The antibody Fv in this story covers an arginine-rich patch on a transcriptional repressor from Eubacteriales: a short loop near the N-terminus and the helices around it. Every structure and every effect on binding here comes from computation, not experiment.

The target sequence: MRNIMEKNNIRITNQRRKILEILIENIDTHMSVEDIYNTAKTKNYMIAIPTIYRTMDILAAIGAVTRHDFGEGAAKYEIFIKEKENHCHLVCKNCRKIIEVYGLLPDNLGKRVYEKKGFQSEDCSLKIYGYCKECLSKMKNKQ

The starting antibody: VH: EVQLVESGGGLMRPGGSLKLSCAASGFTFSSYDMSWVRQTPEKRLEWVAYIYNDGSESYYADTEKGRFTISRDNAKNTLYLQLSSLKIEDTAMYYCVRITPDGDSMEYWGQGTSVTVSS VL: DIKMTQSPSSMYASLGERVTFTCKASQDVLNEVSWFQQRPGKSPKTLIYRATSLMDGVPSRFSGSGSGQDYSLTISSLEYEDMGVYFCLQDLKVPRTFGGGTKLELK

Computed backbone of the complex, before any changes:
Amino acid sequence: MRNIMEKNNIRITNQRRKILEILIENIDTHMSVEDIYNTAKTKNYMIAIPTIYRTMDILAAIGAVTRHDFGEGAAKYEIFIKEKENHCHLVCKNCRKIIEVYGLLPDNLGKRVYEKKGFQSEDCSLKIYGYCKECLSKMKNKQ
Amino acid sequence: EVQLVESGGGLMRPGGSLKLSCAASGFTFSSYDMSWVRQTPEKRLEWVAYIYNDGSESYYADTEKGRFTISRDNAKNTLYLQLSSLKIEDTAMYYCVRITPDGDSMEYWGQGTSVTVSS
Amino acid sequence: DIKMTQSPSSMYASLGERVTFTCKASQDVLNEVSWFQQRPGKSPKTLIYRATSLMDGVPSRFSGSGSGQDYSLTISSLEYEDMGVYFCLQDLKVPRTFGGGTKLELK
């Protein structure tokens, strides 16, 4: 996270540093502004909700976070990690859990798209809807 | 009632060193990030350095190239700027600045202390 | 470094006039712009932050606007105490950089 901010030379205020800390500690999850606010409270960080919104807007504008809308109210954010580009989101239709999976997309997908359509791809995101392992277990046990 | 009083400026030769101080009163000093901003004889404003309320991290303008050190002593309610390897272009009025709690603004400026570097 | 350009370097206006200062950034600064007033012989005073937000104690005749690379400070009706130099600053990236200032003088 710090390297991404240093690459963009963004001014890191004390409150922005605290928000970044929370995002890094939860790097494998998607967080709403409310999630960030509640996590900050558990750490005795006194960060106003408007400050969190403004910080997330700045981070999204510079590409340090990705904003996602999974169809259920407030947007959720994840830190952009270059090593995790072209990853998949598995969305459980029962519990609404979001599972990140890497390595499902072929390495040559962009090449094949260009060869087939002459389209220059820059980014790829895939969402797969279904049922997580836990929900599947509950469905089997009800039978 | 907020007061920021800078001191320690003076006339220096190139290559010299100088330590500026800023005495803070009328507020809880340890709750605020602080900064130094300078104004050249041509009246240009230049940001110099920034320090967190607890002193844990500091940031500098690239033009000083490691010649300046910002520090604070929260027990003495004092902000410092150590100037080293002074150059003629370091001639300026140096202002102590209090930053708003959310980190967004330079909300209060001191009266400044003058540094003149000439050969 | 982000360059903040203020022009003209000076302007003249009469009491009661509407006065507008402009500031252009060399890249999008995401409304992270502050405006300062410096009266003769005095320290700078912050007027506006985040492009449009008025600092406490600043008269309502002052307002800020703009987005992207283009920002403005407006005095709706000029008063004698408004004479001085007005600076903009970008607060988005390190180093934080000031414009060169615009001096306001009475006709």

HC and LC mark the antibody's heavy and light chains, each numbered sequentially. Each variant is compared with the working design, the best one so far.

## Variant 1: HC 33 and 104

Problem: What happens with HC D33K in CDR-H1 and HC D104W in CDR-H3?

Solution: Predicted affinity is far lower. HC D33 had hydrogen-bonded to target N14, and HC D104 had formed a salt bridge with target R54; now the complex cannot be placed reliably. Losing acids and adding a lysine probably suits this positive surface poorly.

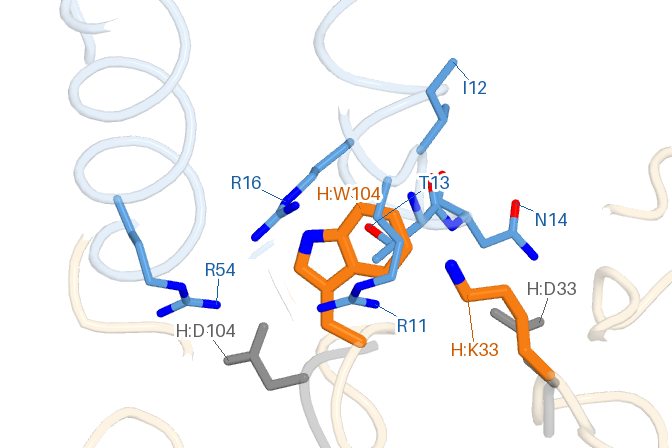
HC D33K and D104W overlaid on the earlier pose near target N14, R16 and R54, with old side chains gray, new ones orange and target residues blue. Throughout, dashed lines are the polar contacts of just the one model drawn; the description keeps to bonds found in a majority of the models.

## Variant 2: HC 52

Problem: How does HC Y52F, in CDR-H2, fare?

Solution: It is predicted to be neutral. Phenylalanine gives up the hydrogen bond to the target's I12 backbone but still rests against I12, T13, N14 and R17, suggesting that the ring matters more than the hydroxyl. The working design keeps tyrosine.

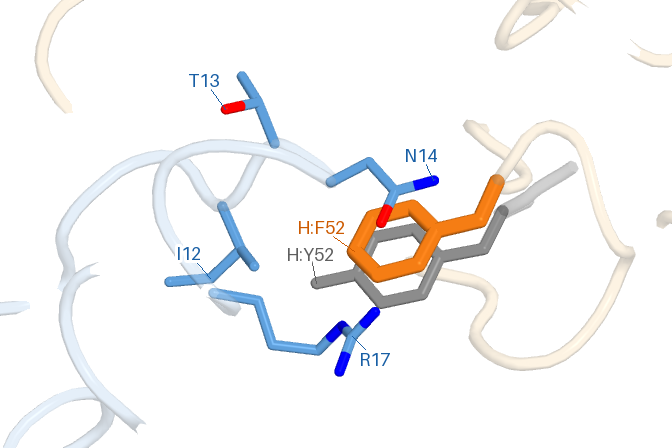
HC Y52F beside target I12, T13, N14 and R17.

## Variant 3: LC 91

Problem: Does LC D91Q, in CDR-L3, change anything?

Solution: The score hardly moves, and the swap is not kept. Glutamine adds some packing against target R11, but the hydrogen bond to that residue comes from the antibody's backbone, which may explain the tolerance.

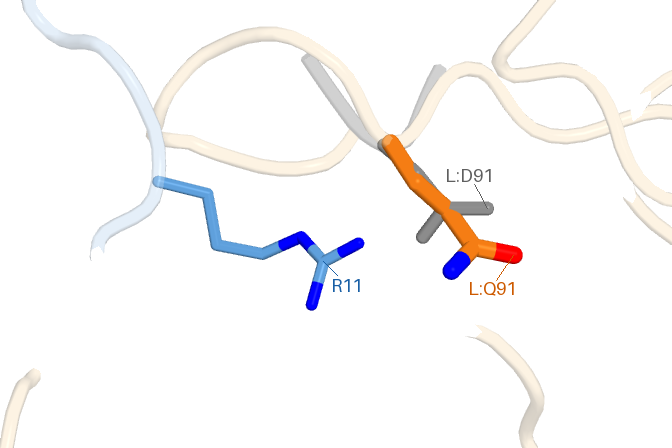
LC D91Q beside target R11.

## Variant 4: HC 53 and 104, LC 94

Problem: What about HC N53S, HC D104I and LC V94I together?

Solution: The variant underperforms in silico. The original residues held target N14, R54 and N9, respectively, and the new arrangement is uncertain. Isoleucine cannot replace an acid's salt bridge, though any of these swaps could contribute.

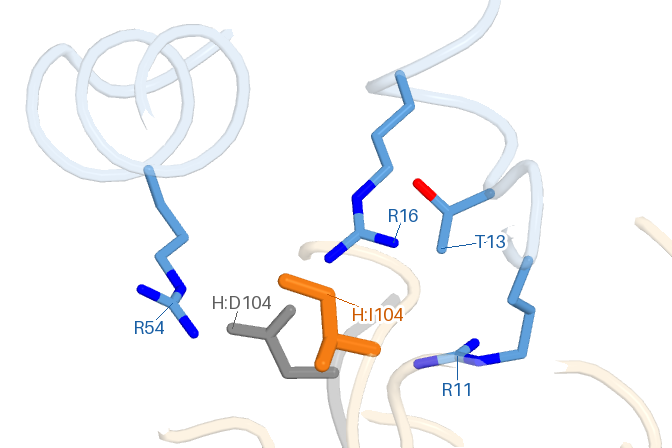
HC D104I near target R11, T13, R16 and R54.

## Variant 5: HC 52, 53 and 102

Problem: What follows from HC Y52V, N53H and D102H?

Solution: The set is predicted to be very harmful, and no dependable model emerges. It removes the ring lying on target T13 and N14, the amide bonded to N14, and a CDR-H3 acid that only grazed the target.

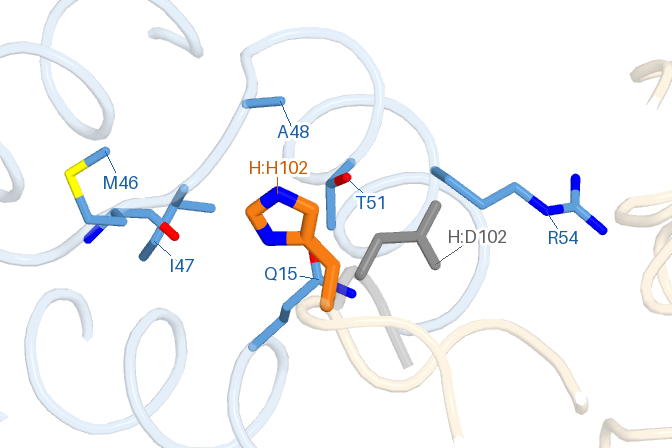
HC D102H near target Q15, T51 and R54.

## Variant 6: HC 33, LC 93 and 94

Problem: How do HC D33E, LC K93N and LC V94Q perform?

Solution: They outperform the start in silico, and this becomes the working design. The longer HC E33 hydrogen-bonds to the backbone of target N14. LC N93 keeps touching target N9 but leaves I10, while LC Q94 retains the backbone pairing with N9 and stops packing on R11.

Elsewhere, HC Y52 gains a bond to target T13's backbone and HC D104 one to R11, while the salt bridges from HC D104 to R54 and LC E32 to R11 disappear. Shedding a lysine near a positive target may help, but no swap can be credited alone.

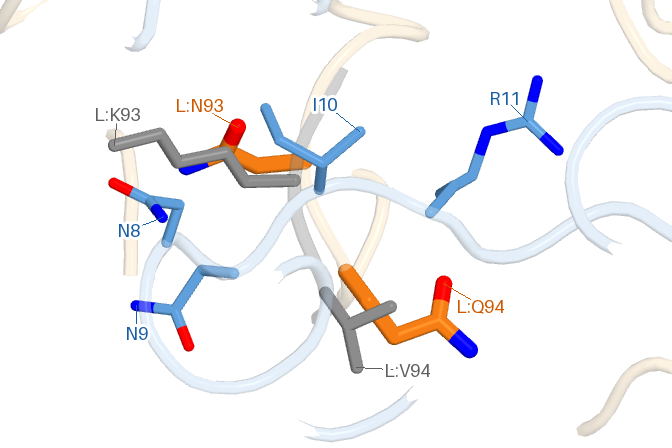
LC K93N and V94Q along target N8, N9, I10 and R11.

## Variant 7: HC 52 and 102, LC 96

Problem: What do HC Y52P, HC D102E and LC R96K do?

Solution: The result is far inferior by the score, with no trustworthy structure. Proline plausibly fails to cover target T13 and N14 as tyrosine did, and lysine preserves the positive charge that LC R96 held beside target R11.

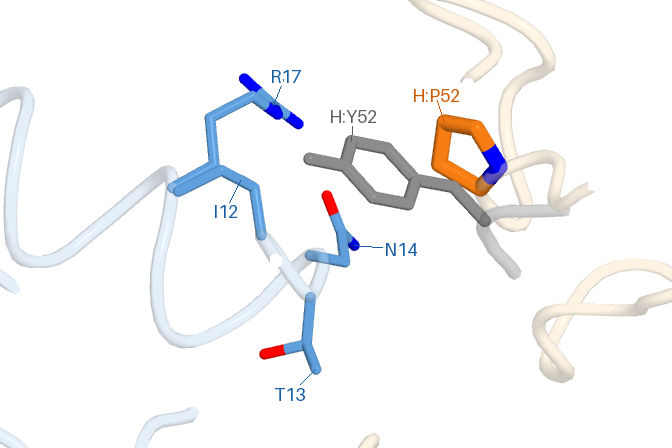
HC Y52P near target I12, T13, N14 and R17.

## Variant 8: LC 30 and 96

Problem: How does the Fv respond to LC L30P, in CDR-L1, with LC R96P?

Solution: Predicted affinity is lower. LC L30 had packed against target I58 and A61 and made a backbone hydrogen bond to R54, whereas proline makes no lasting contact. LC P96 still touches target R11, and HC D104 regains its bridge to R54. The lost hydrophobic contact is a plausible cost, as is stiffening the loops.

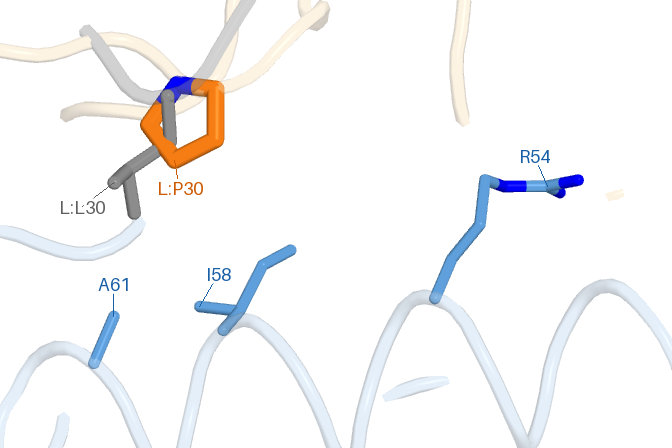
LC L30P near target R54, I58 and A61.

## Variant 9: HC 52, LC 92 and 96

Problem: What comes of HC Y52W, LC L92Y and LC R96K?

Solution: The variant badly underperforms in silico, leaving the binding mode unresolved. Larger rings may crowd the places where HC Y52 met target T13 and N14 and LC L92 met I10 and I58.

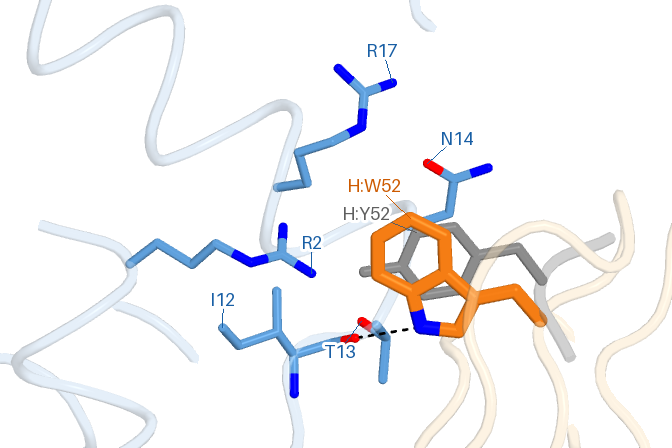
HC Y52W near target R2, I12, T13, N14 and R17.

## Variant 10: HC 53, LC 92

Problem: And HC N53T with LC L92F?

Solution: This pair is predicted to be strongly deleterious. The fit is too uncertain to read, but threonine may be too short to bond to target N14, or phenylalanine too bulky against I10 and I58.

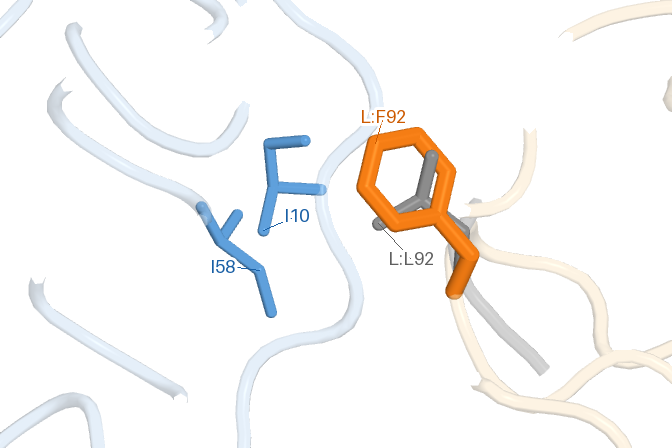
LC L92F near target I10 and I58.

## Variant 11: HC 101

Problem: What is the effect of HC P101T, in CDR-H3?

Solution: It is predicted to be harmless, though no improvement, so proline stays. Where proline just brushed target Q15, threonine makes a backbone hydrogen bond to it. The loss of HC E57's salt bridge with target R2 may offset that.

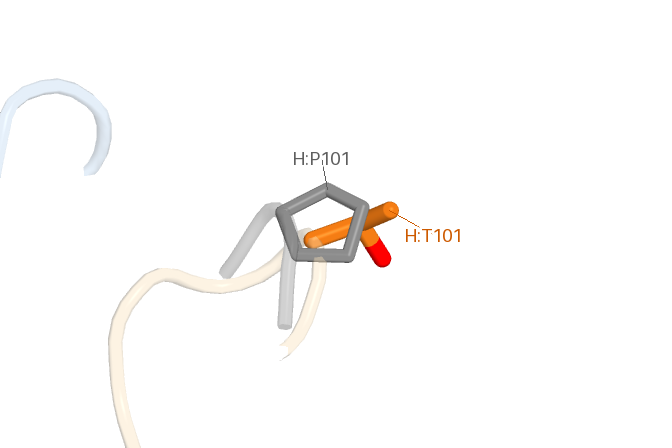
HC P101T, with no target residue close enough to be drawn.

## Variant 12: HC 54, 57 and 102

Problem: Where do HC D54T, E57Q and D102S lead?

Solution: To much lower predicted affinity. HC Q57 loses the bridge to target R2, HC T54 drifts from a faint contact with N14, and HC S102 remains peripheral. HC D104 also lets go of target R11 and R16. Every swap removes an acid, so weaker attraction to this basic patch is a likely explanation.

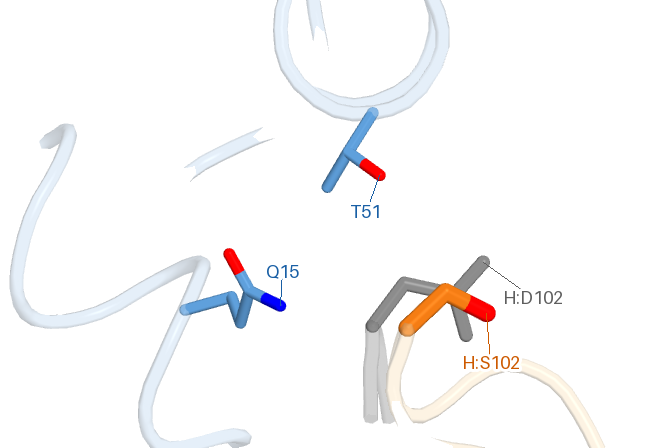
HC D102S near target Q15 and T51.

## Variant 13: HC 57, LC 31

Problem: How do HC E57W and LC N31D compare?

Solution: They are inferior by the score. Tryptophan finds no stable contact to replace the salt bridge with target R2. LC D31, like the asparagine before it, only skims target R54, so the added acid apparently cannot compensate.

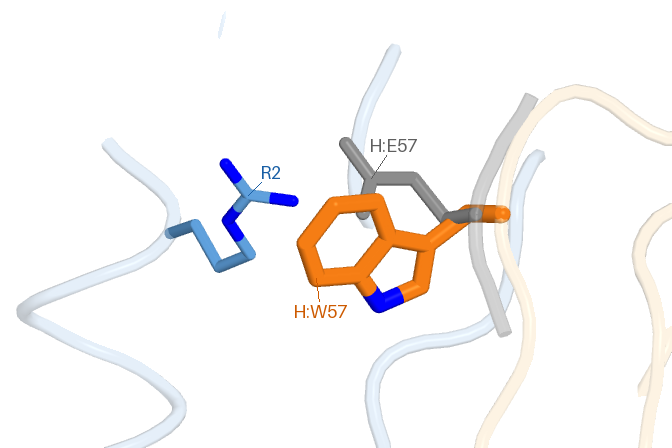
HC E57W near target R2.

## Variant 14: LC 96

Problem: What does LC R96Q do alone?

Solution: It is predicted to be beneficial and joins the working design. Glutamine still packs against target R11, but without placing positive charge next to it. HC E33 and Y50 gain packing on target N14 and T13, while HC E57's bridge to R2 and HC Y52's bond to T13 lapse. Relief of repulsion is the likely reason; proline also removed this charge, but came with a backbone constraint and another swap.

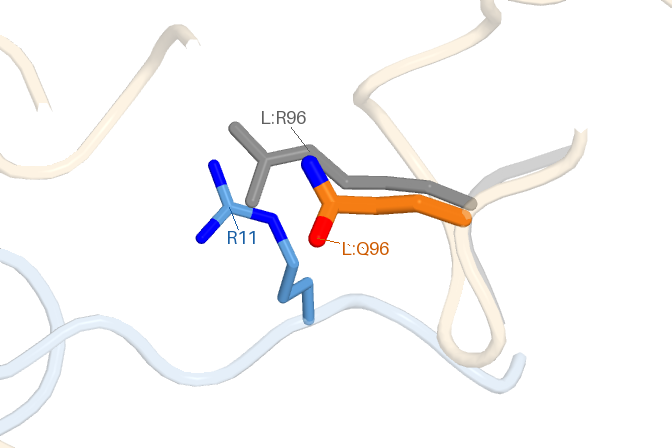
LC R96Q beside target R11.

## Variant 15: HC 99 and 104

Problem: What results from HC I99Y and D104E, both in CDR-H3?

Solution: Predicted affinity is higher, and both swaps carry forward. HC D104 had bridged to target R16; the longer glutamate bridges to R16 and R54 and keeps the backbone bond to R11. HC Y99 lightly touches R11, where isoleucine had no lasting contact. HC D102 now pairs with target R54 as LC E32 releases it, and HC E57 recovers R2. Glutamate's reach is an appealing explanation, but it is not tested separately.

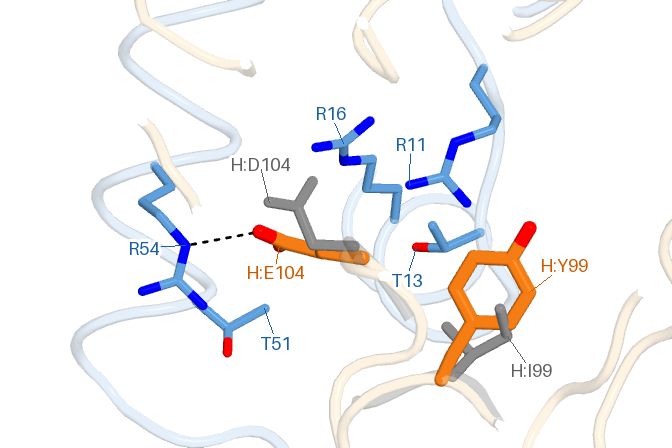
HC I99Y and D104E near target R11, R16 and R54.

## Variant 16: HC 52 and 103

Problem: How about HC Y52E with HC G103E?

Solution: The combination is predicted to be harmful. HC E52 gains a salt bridge with target R17 but loses tyrosine's hold on I12 and T13. HC E103 loses glycine's backbone bond to target R11, and HC D102 leaves R54. Extra acid seems not to repay the loss of close fit.

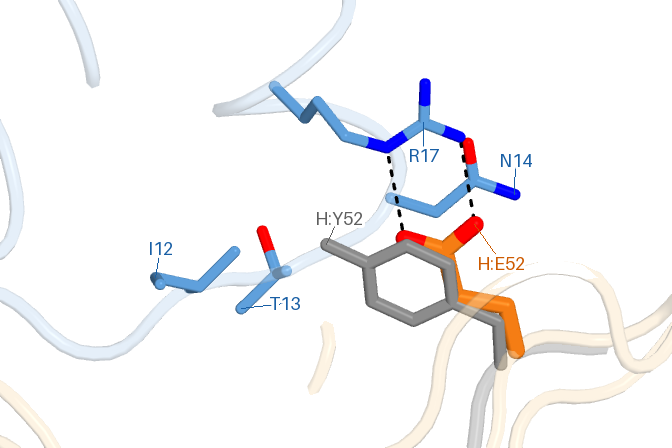
HC Y52E beside target I12, T13, N14 and R17.

## The overall best

Variant 15 is the best design, far superior to the start by the score and with a confidently modelled interface. It carries HC D33E, I99Y and D104E, and LC K93N, V94Q and R96Q.

Its sequence: VH: EVQLVESGGGLMRPGGSLKLSCAASGFTFSSYEMSWVRQTPEKRLEWVAYIYNDGSESYYADTEKGRFTISRDNAKNTLYLQLSSLKIEDTAMYYCVRYTPDGESMEYWGQGTSVTVSS VL: DIKMTQSPSSMYASLGERVTFTCKASQDVLNEVSWFQQRPGKSPKTLIYRATSLMDGVPSRFSGSGSGQDYSLTISSLEYEDMGVYFCLQDLNQPQTFGGGTKLELK

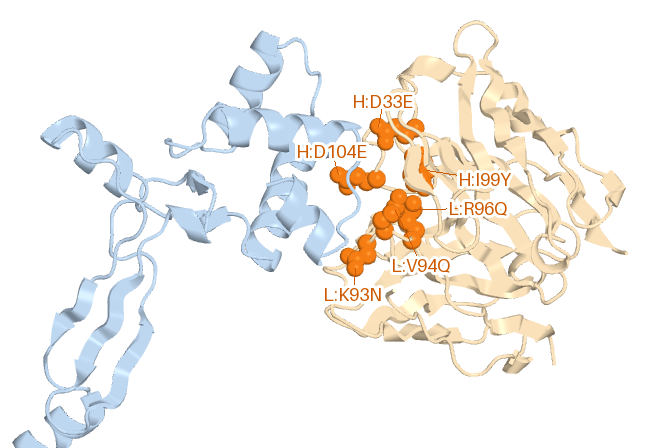
The final complex, with the target pale blue, the antibody pale orange and side chains that differ from the start as orange spheres.

## What this target wants

The predictions favor acids that reach the target's arginines: HC E104 for R16 and R54, HC D102 for R54, and HC E57 for R2. Beside target R11, they prefer neutral glutamine to arginine at LC 96.

The modelled grip on the target's loop comes from the backbone of LC 91, 92 and 94 and HC 103 and 104. Around target T13 and N14, the predictions favor tyrosine or phenylalanine at HC 52, with HC E33 and N53 as hydrogen-bond partners. Leucines at LC 30 and 92 cover the hydrophobic I10, I58 and A61.

They argue against stripping acids, adding positive charge, losing the HC 52 ring or HC G103, and putting larger rings at HC 52 or LC 92 or proline at LC 30. Those warnings come from combined swaps, so the blame on each position remains uncertain.